A binder at this site had to cover exposed hydrophobic side chains while accommodating the acidic groups among them, which are costly to remove from water without a polar partner. The surface, mostly helical, belonged to a bacteriocin transport accessory protein from Erysipelotrichales, and the binder was an antibody Fv.

Target sequence: MRLRYKWLTVLLLALCCGCQAHRAKAEVKEVTIYDVAAMVEEKQSFVVVLTQSMCSSCKDFKTMLSTWEPSQDTILYVVKLEEAAQQEGIVKELFPDFYATPGIYYLKKGAVSDRFSASDYRSCTEAFTAWIKKHE

Starting design: VH: QVQLQQSDAELVKPGASVKISCKASGYTSTLIFIHWVKQKPEQGLEWIGYIFLYFDYTKYNEKFKGKATLTADKSSSTAYMQLNSLTSEDSAVYFCKMHTYDYWGQGTTLTVSS VL: DIVMTQSQKFMSTSLGNRVSVTCKASQNGNDYFAWFQQKPGQSPKTLIYSTSNRASGVPDRFTGSGSGTDFTLTINNVQSEDLAEYFCQQRELNRLTFGGGTKLEIK

Predicted structure:
Amino acid sequence: MRLRYKWLTVLLLALCCGCQAHRAKAEVKEVTIYDVAAMVEEKQSFVVVLTQSMCSSCKDFKTMLSTWEPSQDTILYVVKLEEAAQQEGIVKELFPDFYATPGIYYLKKGAVSDRFSASDYRSCTEAFTAWIKKHE
Amino acid sequence: QVQLQQSDAELVKPGASVKISCKASGYTSTLIFIHWVKQKPEQGLEWIGYIFLYFDYTKYNEKFKGKATLTADKSSSTAYMQLNSLTSEDSAVYFCKMHTYDYWGQGTTLTVSS
Amino acid sequence: DIVMTQSQKFMSTSLGNRVSVTCKASQNGNDYFAWFQQKPGQSPKTLIYSTSNRASGVPDRFTGSGSGTDFTLTINNVQSEDLAEYFCQQRELNRLTFGGGTKLEIK
């Protein structure tokens, strides 16, 4: 009974896609650190990327993302940190272990649950895909 | 637990300014966002903006820029909304609300009358 | 900007009936959707948050559903105390947008 339901579901998805399979997409949403704070307050689960303009690893990661094909539709919330002192307080409040960009975090129900890092952000496609998939 | 207490109703003349308060209590976090919402008689709700209370960060609905100014006093956990250059179109009930949907203030009625 | 439309401005029903209040967003917001109840002279009260979660103290005869741009508040077994106006709200990047409201009358 369950196998027949799953089989019918696969069939319906194929028919809805016509001649083309659905290709998962990454959506990058630029947000402020204050938007992230509000998402934390309401206990959302999401992925955030803390970046800054003078960050070569951030540029390498953006280059990797430009050709990245996720396994499922994925939203990445990107924060461009300012050097203004007022933003440092809220960043420390939300991400107490943050010390360098890029800061790539998965939050689960408003709490930091995992962090992604790589030795080479330009070539981290497989590691990042696996990391995203772990939090689906 | 969380409560929002607003200041009393105001009766003011056109051209004046008014400052409405919203005191938050019963919370344990510094992540306190206070939204302000306008409701005219027999009409719907309009979002004015919010203030991130402990970080003094504001975001406004473009329609209310210049009309409303949002401020906060961290020591008393109180948010304020100042409305300037009052006209009869500003007569309404004004609510503060927590970013979470469970907590609304009781409302402050503003009457602008000549 | 997202526009929230409640096409039914007024609805009339009898005690014990089932009613559905609808709300349509002009575009898909990736943030939360909520329903509020407002009785005359009172502040709004949250009924439903995150599309389908009942707020504390809300009777189980209130249910929320929907996805994308189409959302519904269903009131089963309508009671006399359900005489109120019902508003939808969507939040996107902490901006709030409200529907125009639906007044429920009980015959």
């Amino acid at each position: 009974m369950r196998l027949r339901y799953k089989w019918l579901t696969v069939l319906l998805l194929a028919l809805c896609c016509g001649c083309q399979a659905h290709r998962a997409k990454a959506e990058v949403k630029e947000v402020t650190i204050y938007d992230v704070a509000a998402m934390v307050e309401e206990k959302q689960s999401f992925v955030v990327v803390l970046t800054q303009s003078m960050c070569s690893s951030c540029k390498d990661f953006k280059t990797m993302l430009s050709t990245w094909e996720p396994s499922q539709d994925t939203i990445l919330y990107v924060v461009k940190l300012e050097e203004a002192a007022q933003q440092e307080g809220i960043v420390k409040e939300l991400f107490p272990d943050f010390y360098a960009t890029p800061g790539i975090y998965y939050l689960k129900k408003g709490a930091v649950s995992d962090r992604f890092s790589a030795s080479d952000y330009r070539s981290c496609t497989e590691a990042f895909t696996a990391w995203i998939k772990k939090h689906e | 637990q969380v409560q929002l207490q607003q200041s009393d109703a105001e009766l003011v003349k056109p051209g004046a300014s008014v400052k409405i308060s919203c005191k938050a209590s019963g919370y344990t976090s510094t992540l306190i966002f206070i939204h302000w919402v306008k409701q005219k008689p027999e009409q719907g709700l309009e979002w004015i903006g919010y203030i991130f209370l402990y970080f003094d960060y504001t975001k406004y609905n473009e329609k209310f820029k210049g009309k409303a100014t949002l401020t906060a006093d961290k020591s008393s956990s109180t948010a304020y909304m100042q409305l300037n250059s009052l006209t009869s179109e500003d007569s309404a009930v004004y609510f503060c609300k927590m970013h979470t949907y469970d907590y609304w203030g009781q409302g402050t009625t503003l009457t602008v009358s000549s | 900007d997202i526009v929230m439309t409640q096409s039914q401005k007024f609805m009339s029903t009898s005690l014990g009936n089932r009613v559905s209040v609808t709300c349509k967003a002009s575009q898909n917001g990736n943030d939360y959707f909520a329903w509020f109840q407002q009785k005359p002279g009172q502040s709004p009260k949250t009924l439903i948050y995150s599309t389908s979660n009942r707020a504390s103290g809300v009777p189980d005869r209130f249910t929320g559903s929907g996805s994308g741009t189409d959302f519904t508040l269903t009131i089963n077994n309508v009671q006399s105390e359900d005489l109120a106006e019902y508003f939808c709200q969507q939040r996107e990047l902490n901006r709030l947008t409200f529907g125009g409201g639906t007044k429920l009358e009980i015959k």

All structures and binding effects here, however plausible, were computed rather than measured. Numbering is sequential along each chain and follows no antibody scheme.

Initially, heavy-chain L31, F33, F52, F55 and Y57 covered target Y34, A37, A38, V40, I90 and L94. Heavy-chain K59 and light-chain R91 formed salt bridges with target D35 and E42, respectively. Each round modified the best design so far, called the parent.

In round 1, the variant with heavy-chain L31W and light-chain N30H and L93E was predicted to bind far less tightly than the parent. Heavy-chain L31 had rested against target V40 and L94, light-chain L93 had grazed target V31 and D35, and light-chain N30 had lacked a steady partner. No reliable pose emerged, so crowding by tryptophan and repulsion between glutamate and target D35 remained conjectures.

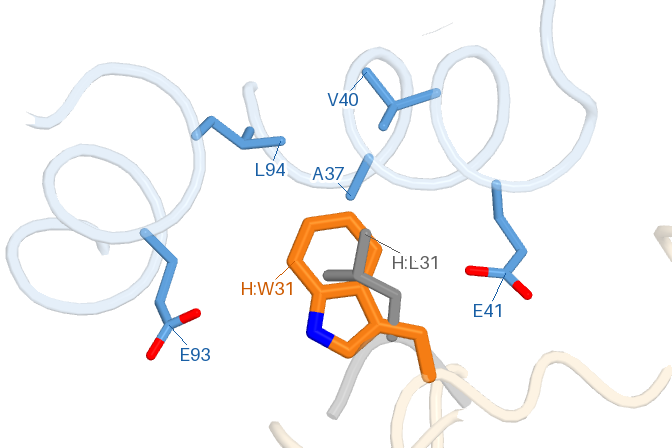
Heavy-chain L31W near target V40, E41 and L94, with the old side chain gray, the new one orange and target residues blue. In every panel, a dashed line is a polar contact in that particular model; some don't hold up in repeat predictions, and the text doesn't count them.

In round 2, the binder carrying heavy-chain F55Y and H99Q far outperformed the parent in predicted binding. Where phenylalanine had touched only target I90, tyrosine also reached G89 and hydrogen-bonded to E93. Glutamine kept histidine's hydrogen bond to target E42 and added others to E41 and the A38 backbone, while heavy-chain F33 and T100 also engaged target E41. Better satisfaction of the carboxylates probably helped, and both substitutions were carried forward.

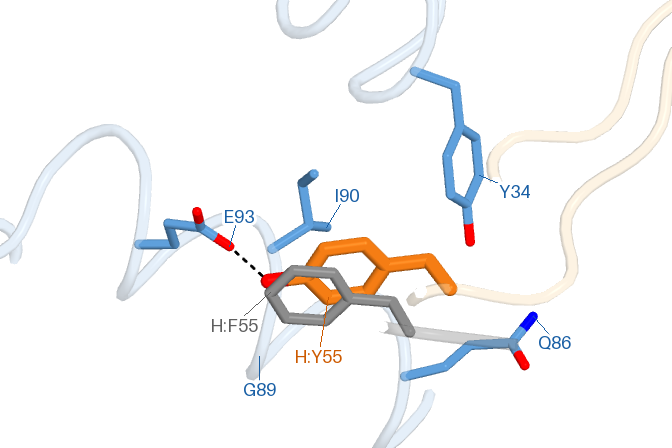
Heavy-chain F55Y beside target G89, I90 and E93.

Against this new parent, heavy-chain F52L with light-chain L93G lost heavily on predicted binding in round 3. The smaller leucine retained target Y34 but gave up A37 and I90. Glycine, lacking a side chain, only brushed target D35, where its predecessor had covered V31 and D35. The pose shifted, suggesting that trimming both positions removed too much support.

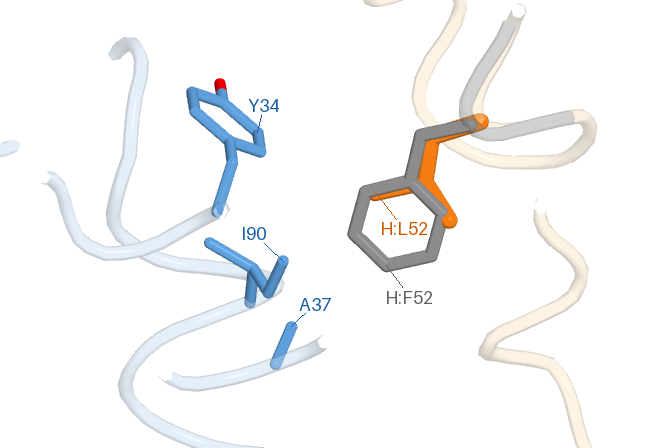
Heavy-chain F52L with target Y34, A37 and I90.

In round 4, the expected effect of heavy-chain L31I and T100M on affinity was detrimental. Isoleucine, which branches nearer the backbone, exchanged target V40 and L94 for A37 and E93. Methionine kept the backbone hydrogen bond to target E41 but could not replace the one from threonine's hydroxyl. Either change could have been responsible.

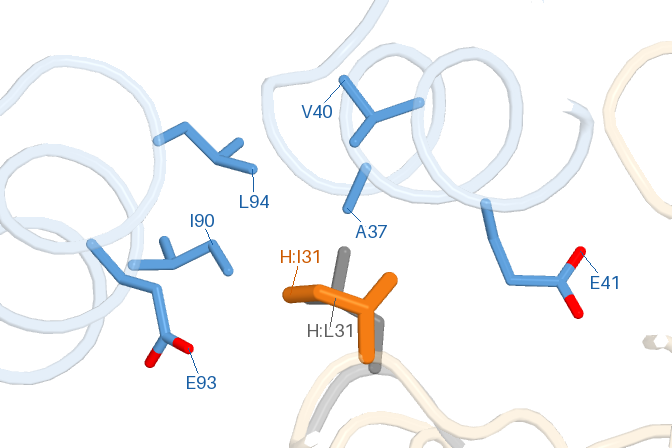
Heavy-chain L31I among target A37, V40, E93 and L94.

The round 5 variant, with heavy-chain L31R and light-chain Y32R and R91Q, was modelled as binding far more weakly than the parent. Heavy-chain R31 formed salt bridges with target E41 and E93 but left V40 and L94. Light-chain R32 abandoned target Q44 and took over the E42 bridge that light-chain Q91 could not make. The pose moved, and the added charge pairs apparently failed to repay the lost packing.

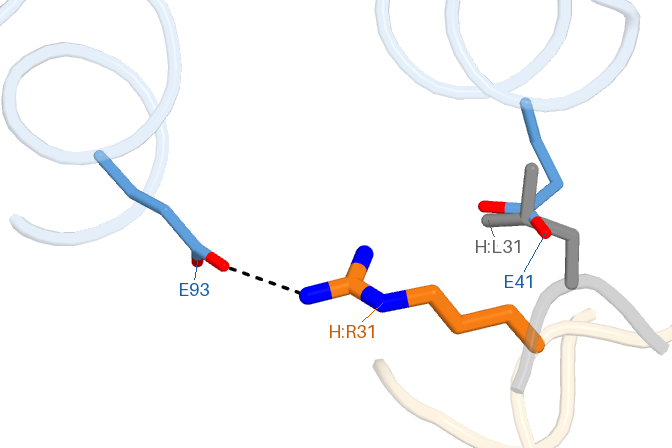
Heavy-chain L31R near target E41 and E93, with the old binder laid onto the new pose.

Carrying heavy-chain F52L, Y55F and Y57H and light-chain R91K, the round 6 binder surpassed the parent in computed binding and replaced it. Heavy-chain F55 lost the hydrogen bond to target E93 but still covered G89, I90 and E93, so the hydroxyl seemed dispensable. Heavy-chain L52 and H57 both met target Y34, and lysine preserved the bridge to target E42. The contacts, mostly losses, did not explain the gain. F52L, rejected in round 3, was evidently tolerable in different company.

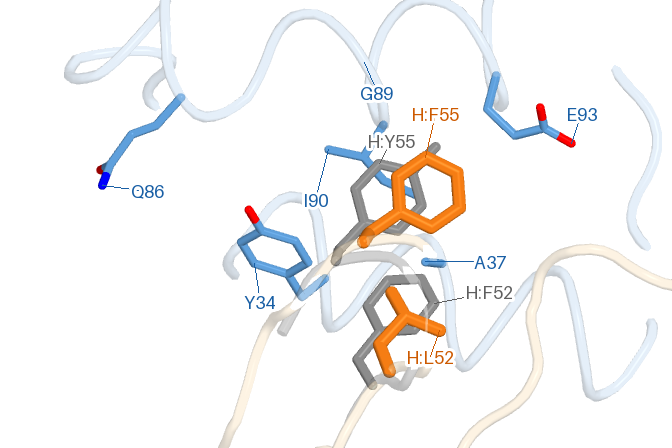
Heavy-chain Y55F and F52L with target Y34, A37, I90 and E93.

In round 7, heavy-chain Y50V with light-chain L93V lost to the parent on predicted binding. Heavy-chain position 50 gave up a marginal contact with target Y34, while light-chain V93 still met target D35. The cost may have been indirect, since heavy-chain K59 lost its salt bridge and both heavy-chain Q99 and light-chain N94 lost interactions with target A38.

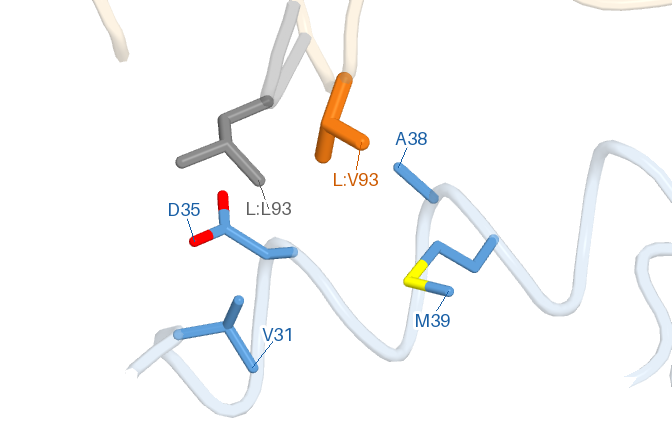
Light-chain L93V beside target V31, D35, A38 and M39.

The computed effect of heavy-chain L31F and F55R on affinity, in round 8, was strongly detrimental. Phenylalanine spread across target A37, I90, E93 and L94 but left V40, and arginine bridged to target E93 while leaving G89. Heavy-chain T30 and Q99 lost their hydrogen bonds to target E93 and E41, respectively. The new contacts may have displaced more valuable ones.

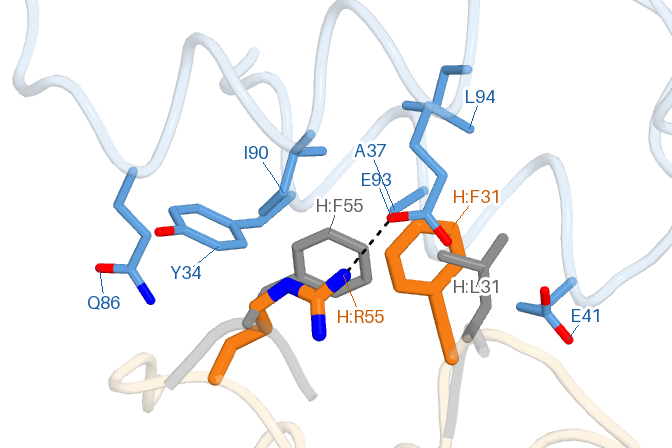
Heavy-chain L31F and F55R among target A37, E41, I90 and E93.

With heavy-chain T30I and F33L, the round 9 variant was expected to bind much less tightly than the parent. Isoleucine lay against target E93 without threonine's hydrogen bond, plausibly shielding a charge it could not satisfy. Leucine reached only target A38, whereas the flat ring had spanned A37, A38 and E41.

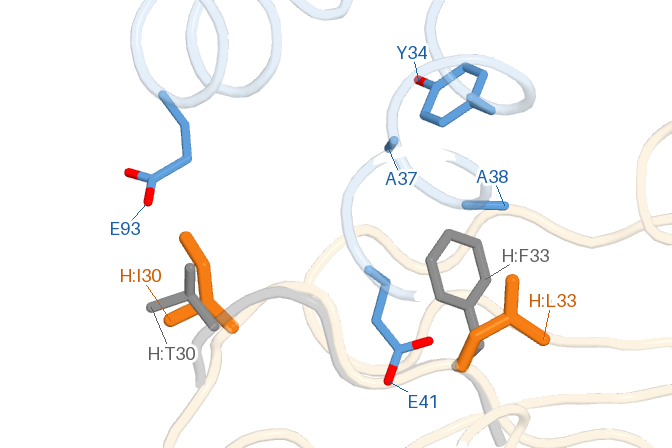
Heavy-chain F33L and T30I with target A37, A38, E41 and E93.

In round 10, the binder bearing heavy-chain L31E, Y50R, L52I and F55V fell far short of the parent in predicted binding. The old side chains had collectively touched a stretch including target Y34, V40, E41 and I90. The new complex could not be placed with confidence, although a glutamate beside target E41 was one plausible liability.

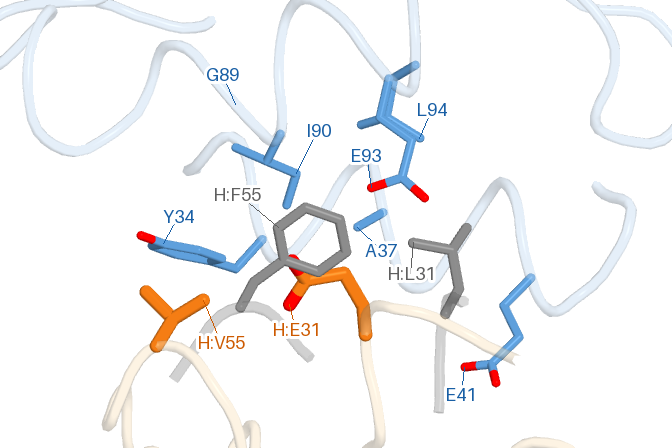
Heavy-chain L31E and F55V near target E41, I90, E93 and L94.

Against the parent, heavy-chain L52A with light-chain L93F lost by a wide margin on modelled binding in round 11. Alanine still touched target Y34, and phenylalanine extended from target D35 to V31 and M39. However, heavy-chain L31 slid from target V40 and E41 to I90 and E93, and heavy-chain F33 left target A38. A local gain seemed to have unsettled the packing elsewhere.

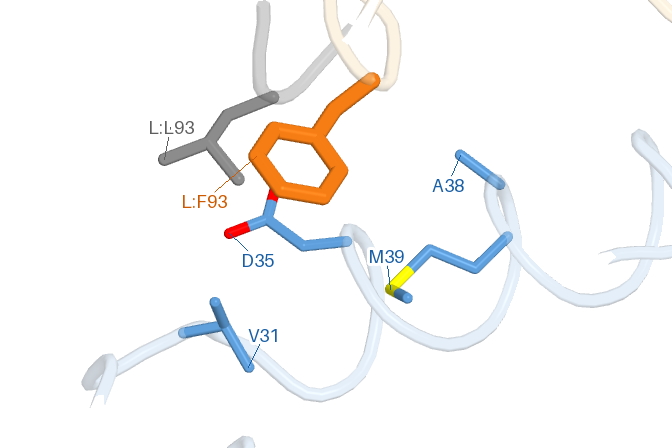
Light-chain L93F beside target V31, D35 and M39.

For round 12, the predicted effect of heavy-chain H57W and K59H with light-chain L93R on affinity was severely harmful. Tryptophan kept the contact with target Y34, but histidine lost the bridge to D35. Arginine gave up leucine's packing and merely skimmed target E30, V31 and D35, so nearby acids did not guarantee a salt bridge.

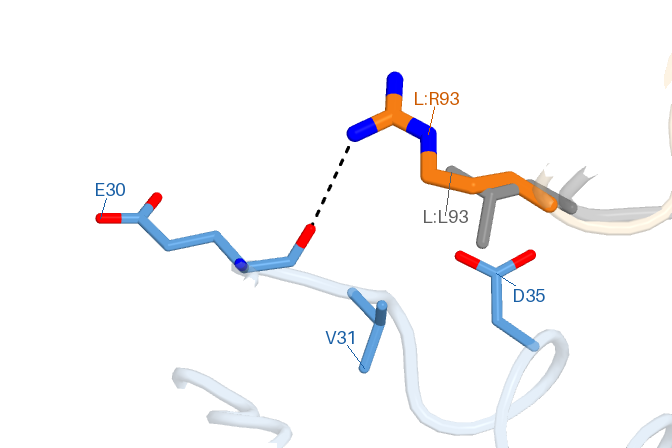
Light-chain L93R near target E30, V31 and D35.

The round 13 variant, with heavy-chain F55I, H57Y and K59Y, was computed to bind far less tightly than the parent. Isoleucine held target I90 but not G89 or E93. Heavy-chain Y57 stayed on target Y34, while heavy-chain Y59 found no steady partner. Heavy-chain Q99 also lost hydrogen bonds, and a new bridge between light-chain E92 and target K29 apparently could not compensate.

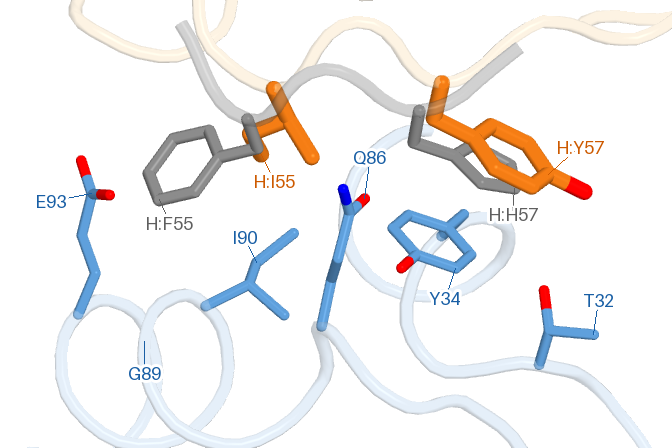
Heavy-chain F55I and H57Y with target Y34, G89, I90 and E93.

In round 14, the binder carrying heavy-chain F33I and F55Y greatly underperformed the parent in predicted binding. Isoleucine retained only target A38, as leucine had in round 9. Tyrosine regained its hydrogen bond to target E93 but left G89, and heavy-chain Q99 disengaged from target E42. Because this tyrosine had featured in an earlier gain, suspicion fell mainly on F33I.

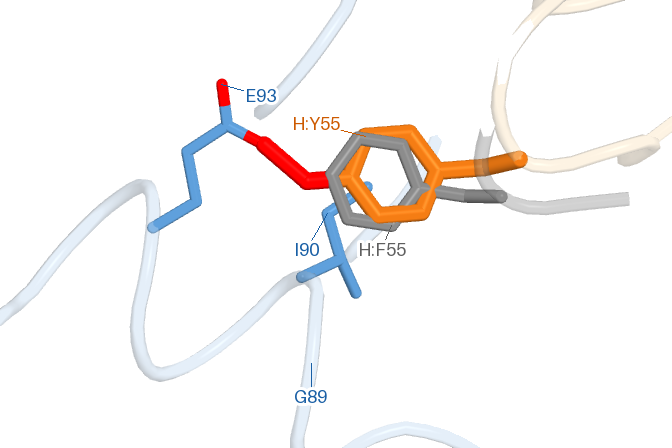
Heavy-chain F55Y against target G89, I90 and E93.

In round 15, heavy-chain K59L with light-chain E92D and N94T beat the parent on predicted binding, and all three were kept. Leucine surrendered the bridge to target D35, light-chain position 92 had no steady contact before or after, and threonine only grazed target Y34, D35 and A38, where asparagine had packed against A38. Heavy-chain Q99 lost hydrogen bonds too. The contacts left this improvement unexplained, but suggested that the bridge was expendable.

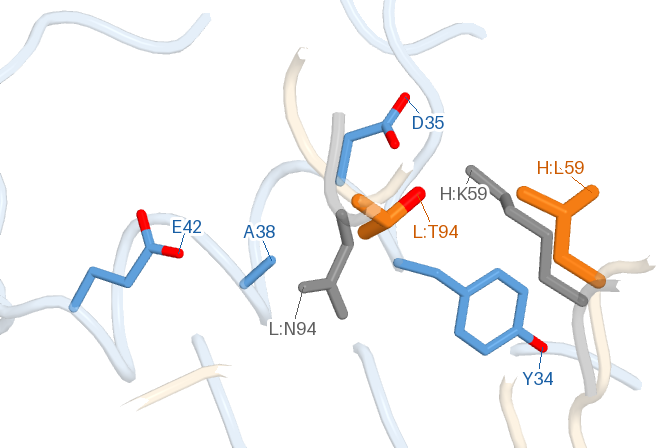
Light-chain N94T and heavy-chain K59L near target Y34, D35 and A38.

In round 16, the expected effect of heavy-chain T30V, L31A and Y50Q with light-chain D31E on affinity was strongly detrimental. Valine could not hydrogen-bond to target E93, alanine was too short to reproduce leucine's packing against target V40, E41 and L94, and glutamine lost a faint contact with target Y34. Light-chain position 31 switched its salt bridge from target R2 to K29, light-chain Y32 left target Q44, and the pose shifted.

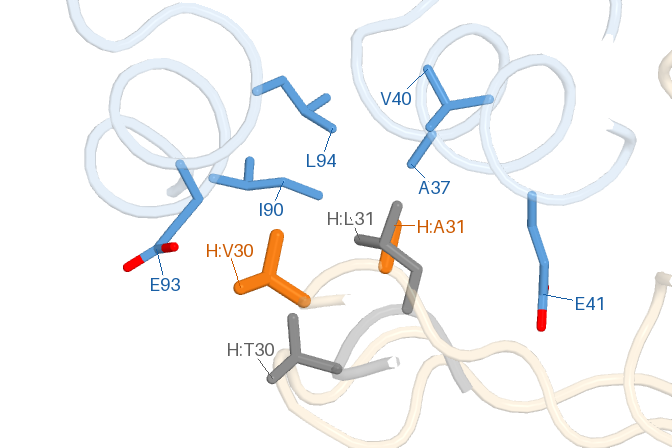
Heavy-chain L31A and T30V among target V40, E41, E93 and L94.

The best design overall came from round 15 and was predicted to bind far better than the start, with a confidently modelled interface. It carried heavy-chain F52L, Y57H, K59L and H99Q and light-chain R91K, E92D and N94T.

Final design: VH: QVQLQQSDAELVKPGASVKISCKASGYTSTLIFIHWVKQKPEQGLEWIGYILLYFDHTLYNEKFKGKATLTADKSSSTAYMQLNSLTSEDSAVYFCKMQTYDYWGQGTTLTVSS VL: DIVMTQSQKFMSTSLGNRVSVTCKASQNGNDYFAWFQQKPGQSPKTLIYSTSNRASGVPDRFTGSGSGTDFTLTINNVQSEDLAEYFCQQKDLTRLTFGGGTKLEIK

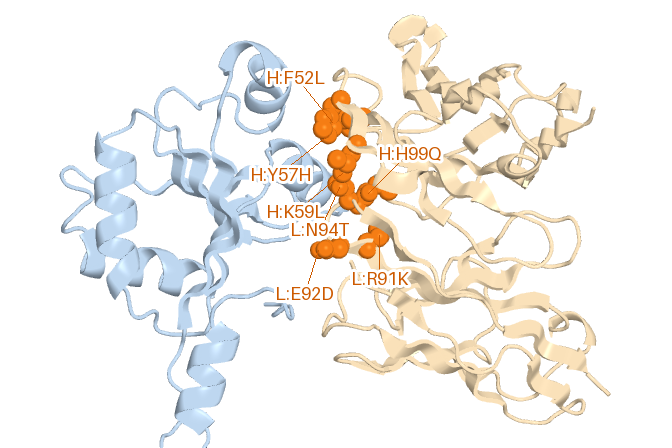
The final complex, with the target pale blue, the binder pale orange and side chains differing from the start as orange spheres.

Since substitutions always came in groups, the preferences at single positions remained inferences. For packing, the predictions favored heavy-chain leucine at 31 against target V40 and L94, heavy-chain phenylalanine at 33 over target A37 and A38, and a heavy-chain aromatic ring at 55 on target I90. They also favored light-chain leucine at 93 beside target V31 and D35, while heavy-chain 52 and 57 allowed some variety around target Y34.

Among polar contacts, they favored neutral hydrogen-bond donors, heavy-chain T30 for target E93 and heavy-chain Q99 for target E42, with a positive side chain at light-chain 91 also meeting target E42. Light-chain D31 and Y32 held target R2 and Q44. The predictions disfavored designs that replaced the heavy-chain rings at 33, 50 or 55 with nonaromatic side chains, reshaped either favored leucine, removed the heavy-chain T30 hydroxyl, or traded fitted hydrophobic packing for extra salt bridges.